The target was the flagellar assembly factor FliW from Nitrosomonadales, or possibly one domain of it: MKFTLTRFGSEVVDIDPQTVVSFPRGIAPFDKCTQYKLFHEEGKPSVFWLQSLDEADILFSVTDPSLLNLNYDVTLSEEEQALLEAEPGEELLLAVILYKNEMGVQANSRAPIILNINKRLGLQKTLQEIELQVSIKGS

The starting binder was this nanobody, numbered sequentially along its chain: QVQLVESGGGLVQAGGSLRLSCAASGFTVRENIMAWYRQAPGKEREWVAAIMPNSNRTKYADSVKGRFTISRDNAKNTVYLQMNSLKPEDTAVYYCYVMYDGNYWGQGTQVTVSA

A model of the two together, with the target as the first chain:
């Protein structure tokens, strides 16, 4: 599949369909954008891009929440487990969307992205206050 | 504290127009993705329009392109949805949205379009 990367100088790339991550409910606010490609940025090992394949100008910057001292204690509902096709013992990965304001780079920390890499499925989950745990990174 | 207060809803005949307002507090509308969603009875909530931070770039759902316009007034910290050529299928509760440290929706404003 050929795709034009709007934010990377309009480069046309051939996307392998087997590397696409599906978000059945999208990533807010774009609930109809369900197909994403995760791109690694050279020189910035902690920052990735989620490029929508449905809308070329929709692109999210994401990072590992542990690098921001965000540690989550989440329990997935039956519906969420079904959406991710999660199996017992299967390891799920977390990412958080980054955004910028006058105070610098910030995180959409209350709505992390949960990834089942083995199934190429993703879900954005809005957390209750008690599911979010902050710790000082120093270990 | 993030707050989003929608207003401007009401009853209108098909072909009519309404302008919705979303007064925001606790964050700056200029610097955040702002959007409008709607939810019709018995339907899932759906995205309608978005305006991107630090720009006037906008995106629209296909069902409203050419009829609805999202805009913002940074001085008033307010986002608008101008809705023209309204159809009965536009009947819904309309919610303002921000992507901030979480995903936030307001309490909504009812729009009813009669045939």
């Amino acid at each position: 599949m050929k795709f034009t990367l709007t934010r990377f100088g309009s480069e046309v790339v051939d996307i392998d369909p087997q590397t696409v991550v599906s978000f059945p409910r999208g990533i807010a606010p774009f609930d109809k954008c369900t197909q994403y490609k995760l791109f690694h940025e050279e020189g910035k090992p902690s920052v990735f891009w989620l490029q929508s394949l449905d809308e070329a100008d929709i692109l999210f910057s994401v990072t590992d929440p542990s690098l921001l001292n965000l540690n989550y204690d989440v329990t997935l509902s039956e519906e969420e487990q079904a959406l991710l096709e999660a199996e017992p013992g299967e390891e799920l990965l977390l990412a958080v969307i980054l955004y910028k304001n006058e105070m610098g780079v910030q995180a959409n920390s209350r709505a992390p992205i949960i990834l089942n890499i083995n199934k190429r499925l993703g879900l954005q989950k809005t957390l209750q206050e008690i599911e979010l745990q902050v710790s000082i990174k120093g270990s | 504290q993030v707050q989003l207060v929608e207003s401007g809803g009401g009853l209108v005949q098909a072909g009519g127009s309404l302008r919705l307002s979303c007064a925001a507090s606790g964050f700056t509308v200029r610097e955040n993705i702002m959007a409008w969603y709607r939810q019709a009875p018995g339907k899932e909530r759906e995205w309608v329009a978005a305006i991107m931070p630090n720009s006037n770039r906008t995106k629209y759902a296909d069902s409203v392109k050419g009829r609805f316009t999202i805009s913002r007034d940074n001085a008033k910290n307010t986002v608008y949805l101008q809705m023209n050529s309204l159809k009965p299928e536009d009947t819904a509760v309309y919610y303002c949205y921000v992507m901030y440290d979480g995903n936030y929706w307001g309490q909504g404003t009812q729009v009813t379009v009669s045939a």

Every structure and binding outcome here was predicted by computer, and none was measured in an assay.

The first variant combined K59Y in CDR2 with Y100V and D101Y in CDR3, and it came out far behind the starting design in the prediction. The binder's K59 and D101 had formed salt bridges with the target's D57 and R110, which uncharged tyrosines could not maintain. Valine at 100 kept a backbone hydrogen bond to the target's N108 but stopped packing against its Y99. Those side-chain losses probably outweighed the surviving backbone bonds.

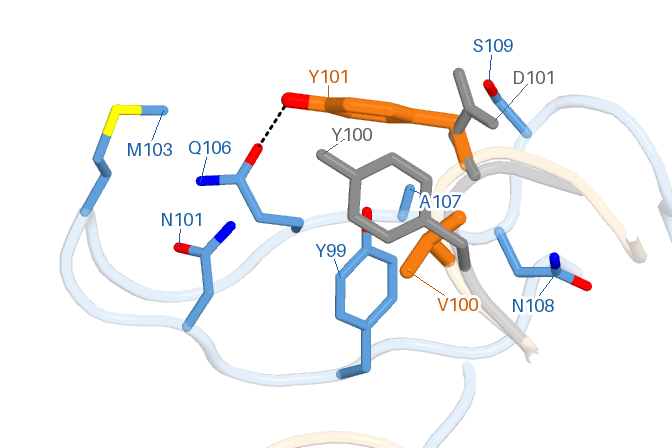
D101Y and Y100V are shown near the target's Y99, N108 and S109, with old side chains gray, new ones orange and target residues blue. Here and below, any dashes link polar atoms that lie close in one sampled model; only those that persist from model to model count as bonds in the text.

With R30F and A35V in CDR1 and Y97F in CDR3, predicted affinity fell sharply. The binder's R30 had paired with the target's E102, while its A35 and Y97 both rested against P29 in a target loop. Phenylalanine could not replace that charge, and valine may have crowded the proline, but the complex was too uncertain to tell.

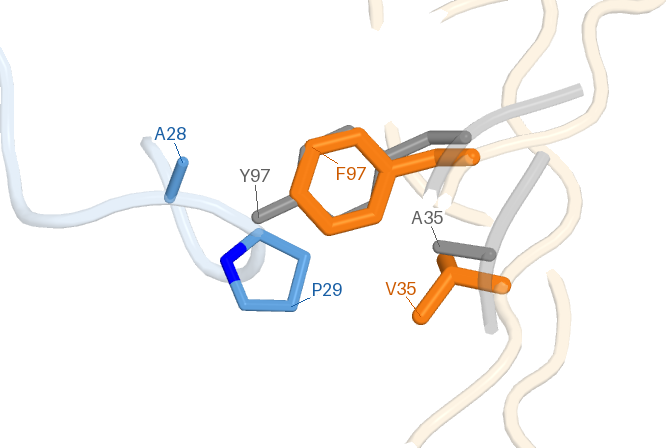
Y97F and A35V are shown with the target's A28 and P29.

Two CDR3 mutations, Y97V and Y100V, also left predicted affinity much lower. Valine at 100 still met the target's Y99 this time, but valine at 97 no longer held the target's A28 and P29, presumably because it was too short. CDR1 contacts shifted too, with the binder's E31 losing its hydrogen bond to the backbone of the target's E102.

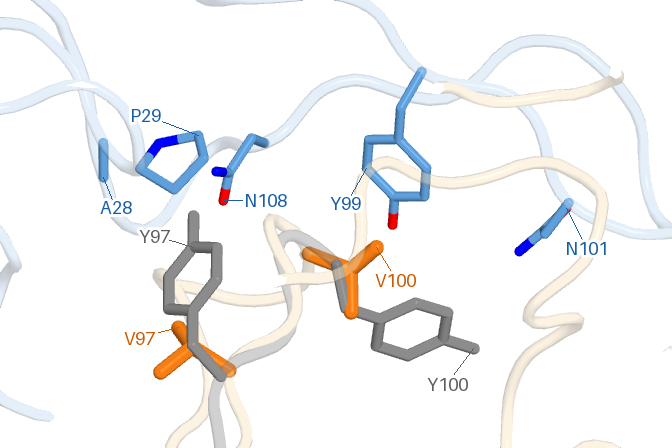
Y100V and Y97V are shown with the target's A28, P29, Y99 and N108.

Next came E31D in CDR1 with Y100G in CDR3, and predicted binding was reduced. Aspartate is one carbon shorter than glutamate, and it lost the hydrogen bond to the backbone of the target's E102 while staying near that residue's negative charge. Glycine kept the backbone bond to the target's N108 but gave up packing on its Y99. Either loss could have mattered.

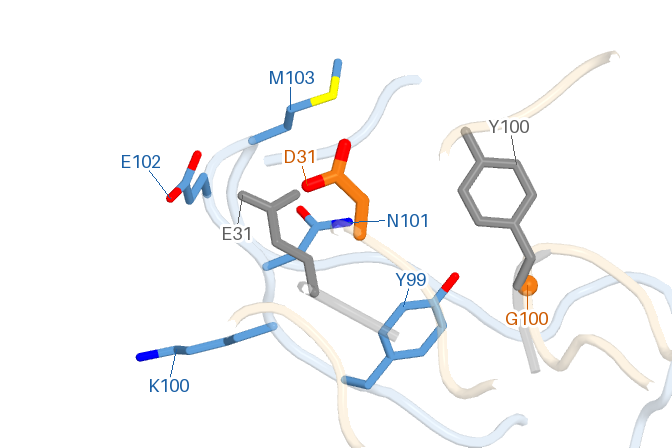
E31D and Y100G are shown with the target's Y99, N101 and E102.

Pairing R30Y with E31D, both in CDR1, put the variant behind the parent sequence, still the starting design, in the prediction. Tyrosine found no lasting contact to replace the salt bridge to the target's E102, and aspartate again missed the backbone hydrogen bond. Two setbacks sharing E31D suggested that glutamate's reach mattered.

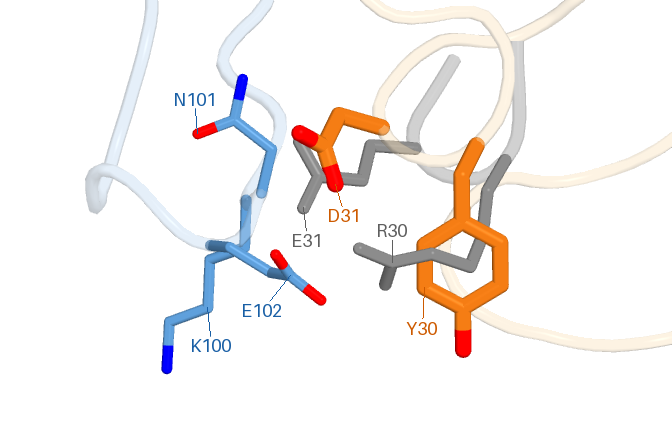
E31D and R30Y are shown with the target's K100, N101 and E102.

For K59Y in CDR2 with Y97H and M99P in CDR3, predicted affinity dropped steeply. The original side chains had supplied a salt bridge to the target's D57 and packing against its P29 and I97, respectively. Proline also restricts the backbone and may have distorted CDR3, though no reliable binding arrangement emerged.

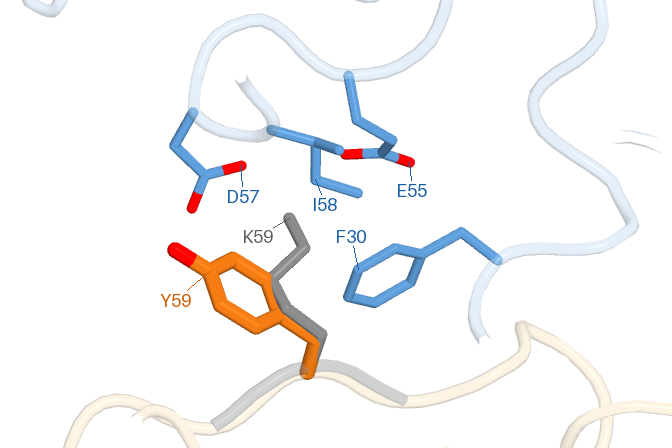
K59Y, laid onto the parent's pose, is shown with the target's F30, E55, D57 and I58.

R57N in CDR2 and M99S in CDR3 left predicted binding essentially unchanged. Asparagine removed a positive charge near the target's R7 and made no stable contact itself. Serine traded methionine's packing on the target's I97 for hydrogen bonds to its Y99 and N108, while the binder's Y100 lost its contacts with those same two residues. Gains and losses apparently cancelled, and the parent sequence stayed.

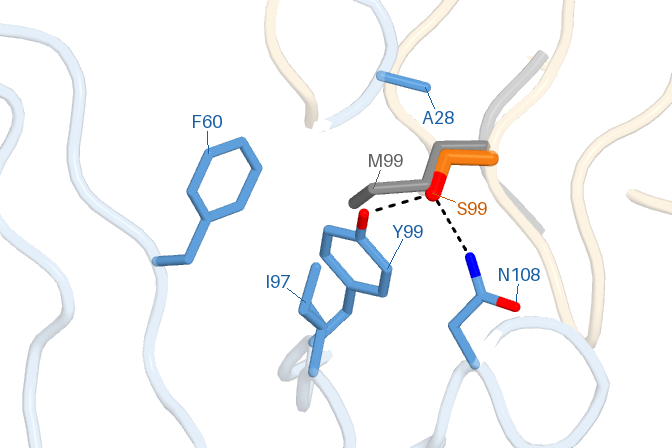
M99S is shown with the target's I97, Y99 and N108.

When N32H in CDR1 was combined with Y100G in CDR3, predicted affinity rose. Asparagine had only grazed the target's Y99, whereas the histidine ring packed against it. Glycine gave up its own packing there but kept the backbone bond to the target's N108. Meanwhile, the binder's M99 gained contact with Y99, and its N103 gained a hydrogen bond to N108.

So the target's tyrosine had exchanged one packing partner for two, a plausible source of the gain. Y100G had now appeared on both sides of the ledger, so its effect evidently depended on its companion, or was outweighed by it. Both mutations were carried into the new parent sequence.

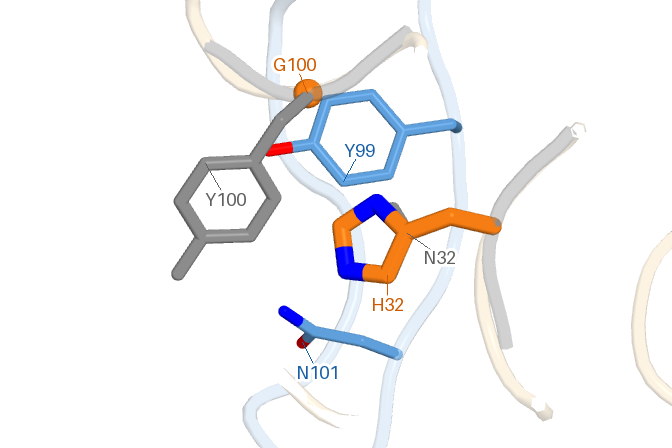
Y100G and N32H are shown with the target's Y99 and N101.

On that background, E31Q and A35F in CDR1 with D101L in CDR3 greatly reduced predicted binding. The complex could not be modelled with confidence. Glutamine might have preserved the bond to the target's E102 backbone, but phenylalanine put a large ring where alanine had met the target's P29, and leucine removed the charge that paired with its R110.

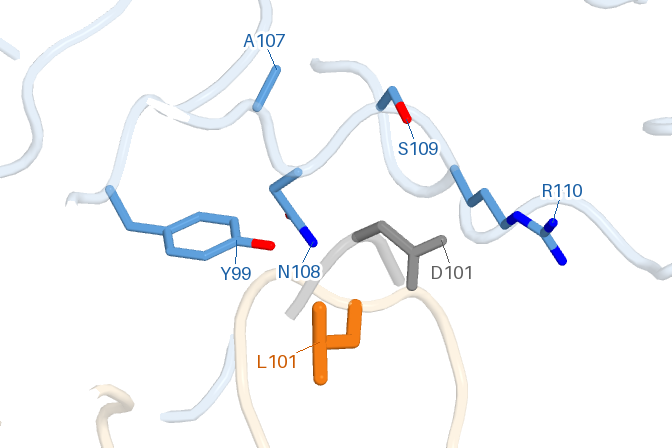
D101L, laid onto the parent's pose, is shown with the target's Y99, S109 and R110.

A variant carrying A50Y in CDR2 and M99W in CDR3 came out well behind in the prediction. Both larger side chains touched more of the target, tyrosine adding P29 to F30, and tryptophan adding F60 and N108 to I97 and Y99. But look at the cost: the binder's A35 lost P29, framework Y37 lost its hydrogen bond to that proline's backbone, and framework W47 lost F30. The extra bulk seemed to unseat the target loop.

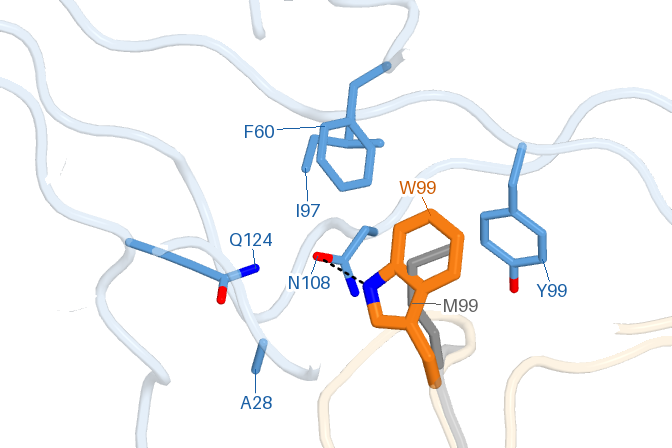
M99W is shown with the target's F60, I97, Y99 and N108.

Predicted affinity was far lower with I33F in CDR1, A50P in CDR2 and Y104R in CDR3. The binder's I33 and A50 had lain against the target's P29 and F30, and a ring or a rigid proline could have spoiled that fit. Arginine brought positive charge to a position that had brushed the target's R110. Without a dependable pose, these remained possibilities.

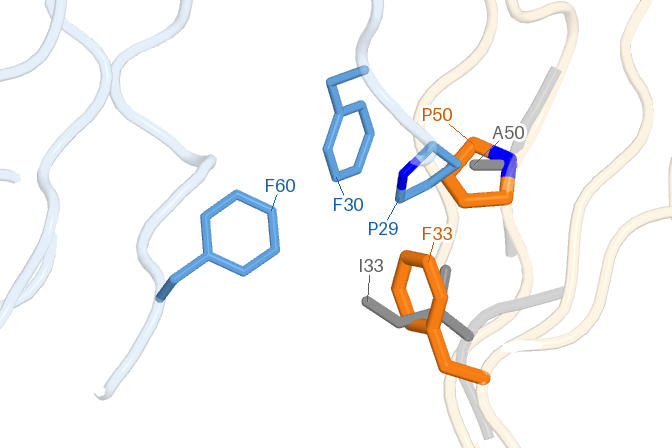
I33F and A50P are shown with the target's P29, F30 and F60.

H32F and A35S in CDR1, together with Y97T in CDR3, brought a large fall in predicted affinity. Phenylalanine kept a ring at the position facing the target's Y99, but the other mutations put small polar side chains where the binder had enclosed the target's P29. That probably suited the nonpolar proline poorly, although the prediction settled on no clear arrangement.

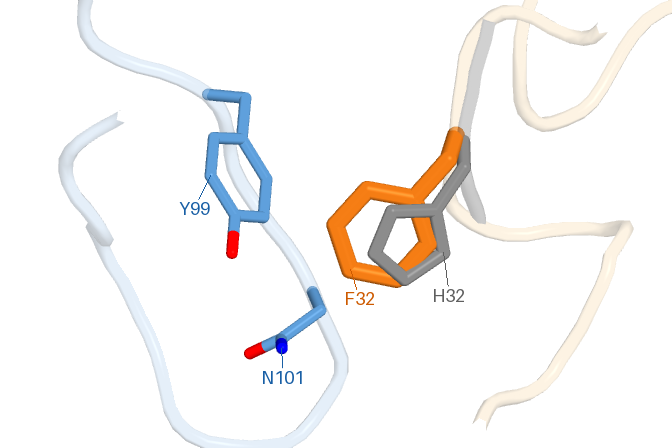
H32F, laid onto the parent's pose, is shown with the target's Y99 and N101.

With I33V in CDR1 and R57T in CDR2, predicted binding was reduced. Valine still touched the target's P29, threonine lost only arginine's faint contact with the target's D57, and the binder's M99 slipped off the target's Y99. Smaller side chains may have loosened the fit, but the contacts explained little.

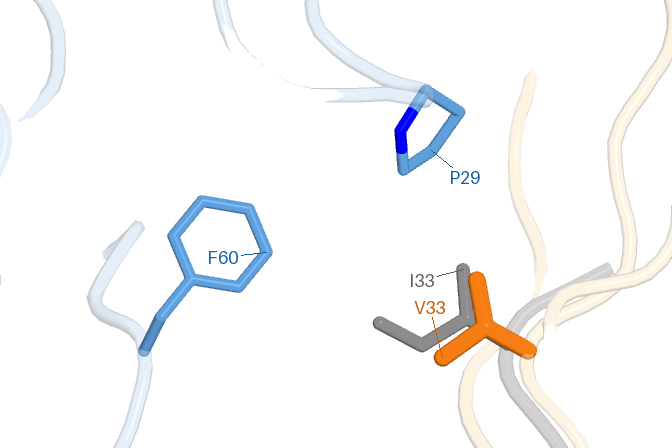
I33V is shown with the target's P29 and F60.

The adjacent CDR3 mutations D101W and G102L sent predicted affinity sharply down. In the parent sequence, this stretch had made backbone hydrogen bonds to the target's Y99, N108, S109 and R110. Such bonds need a close approach and precise geometry, which two bulky side chains may have prevented. The variant's placement was unresolved.

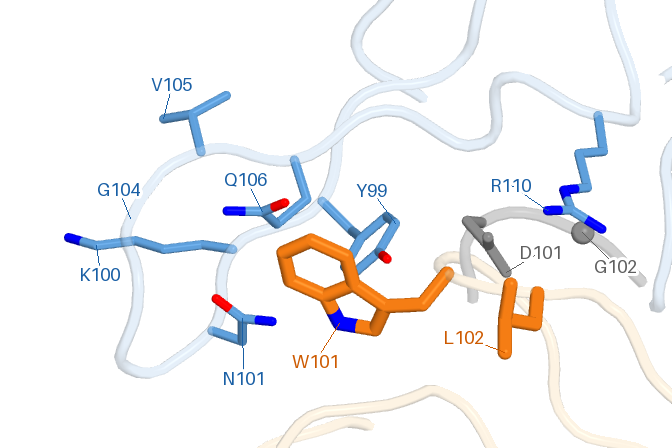
D101W and G102L, laid onto the parent's pose, are shown with the target's Y99, Q106 and R110.

I33T in CDR1 with G100F and D101F in CDR3 likewise came out far behind in the prediction, with no trustworthy pose. Threonine introduced a hydroxyl beside the target's P29, and two rings entered the segment bonded to its N108 through R110. Position 100 had accommodated tyrosine at the start, so a ring there was not an obvious culprit.

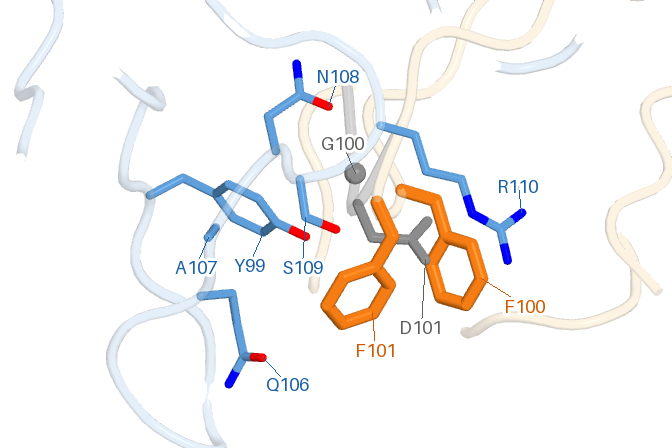
D101F and G100F are shown with the target's Y99, N108, S109 and R110.

Then came R30Y in CDR1 with M52L and R57I in CDR2, and predicted binding was improved. Methionine had hardly reached the target's F30, whereas leucine packed against both F30 and D57. Isoleucine turned arginine's glancing contact with the target's D57 into packing as well. These branched, nonpolar side chains seemed to fit that edge of the site more snugly.

R30Y had earlier been part of a setback, but in this parent the arginine already lacked its salt bridge, and tyrosine made no lasting contact either. The binder's E31 also ceased to sit close to the like charge of the target's E102. No single mutation could be credited, and all three entered the parent sequence.

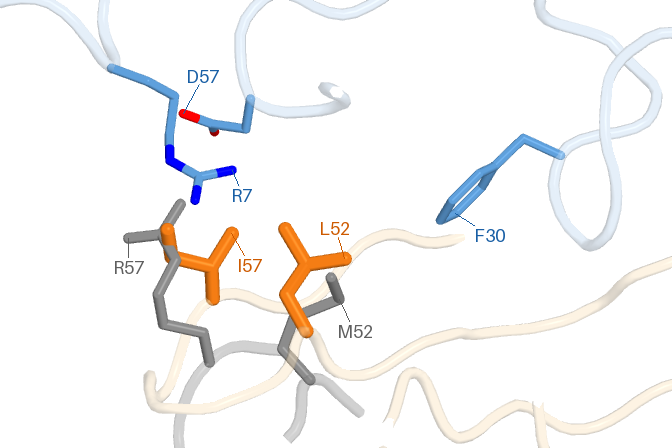
M52L and R57I are shown with the target's R7, F30 and D57.

H32S and I33R in CDR1 with D101Y in CDR3 made predicted affinity much lower. Serine removed the ring lying against the target's Y99, arginine placed a charge beside its P29, and tyrosine added bulk where the binder's backbone bonded to its S109 and R110. Any of these could have contributed, since the modelled complex was unreliable.

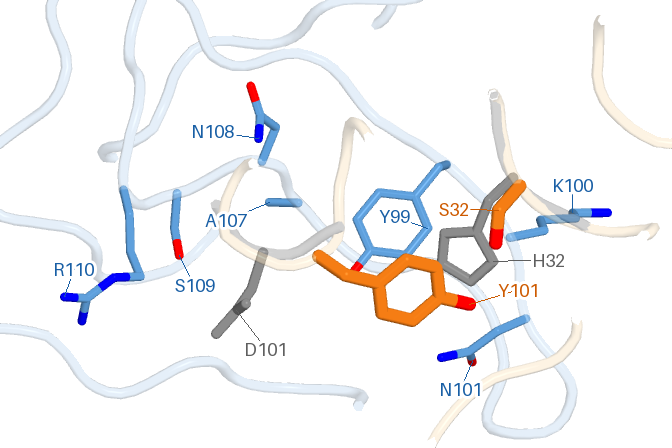
D101Y and H32S, laid onto the parent's pose, are shown with the target's Y99, S109 and R110.

With E31G in CDR1, L52E in CDR2 and G102D in CDR3, predicted binding was heavily reduced. Glycine lost the hydrogen bond to the target's E102 backbone, and aspartate touched the target's R110 but gave up the backbone bond to its N108. Glutamate at 52 abandoned the target's F30 and D57, perhaps repelled by the latter. Nearby, the binder's I57 lost its packing, and its K59 lost salt bridges to the target's E55 and D57.

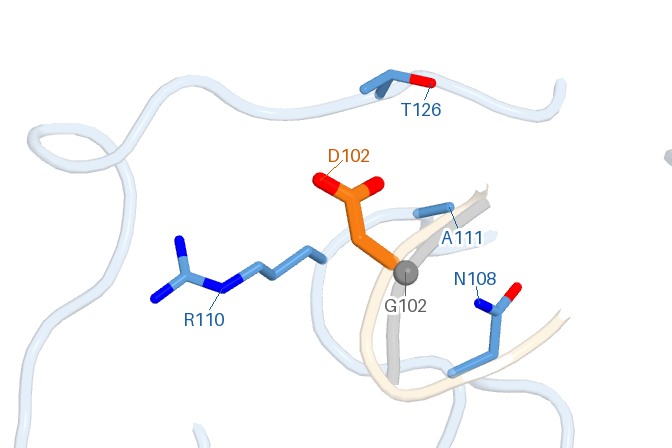
G102D is shown with the target's N108, R110, A111 and T126.

The best design overall therefore carried R30Y, N32H, M52L, R57I and Y100G. It came out far ahead of the start in the prediction, with a confidently modelled interface: QVQLVESGGGLVQAGGSLRLSCAASGFTVYEHIMAWYRQAPGKEREWVAAILPNSNITKYADSVKGRFTISRDNAKNTVYLQMNSLKPEDTAVYYCYVMGDGNYWGQGTQVTVSA

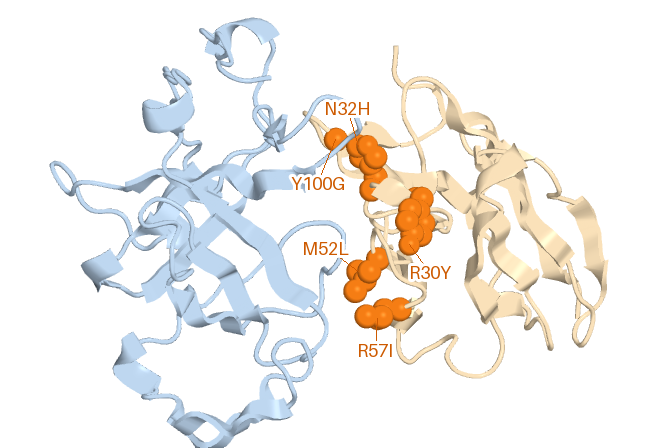
The final complex is shown with the target pale blue, the binder pale orange and the side chains that differ from the start as orange spheres.

So what did this target want? Mutations always came in groups, so the lessons were inferences. The predictions favored a close fit around the target's P29 and F30, supplied by the binder's I33, small alanines at 35 and 50, and aromatic Y37, W47 and Y97. Beside that, they favored branched nonpolar side chains at binder positions 52 and 57, and a lysine at 59 facing the target's acidic E55 and D57.

Around the target's Y99, the predictions favored packing from the binder's H32 and M99, with E31 long enough to reach the target's E102 backbone. The binder's G100, D101 and G102 supplied backbone hydrogen bonds to the target's Y99 and N108 through R110, with N103 adding a bond to N108.

The changes to avoid, on these predictions, were crowding or loosening the fit around the target's P29 and F30, shortening the binder's E31, removing the charge at 59, placing an acid at 52, and putting bulky side chains at 101 or 102.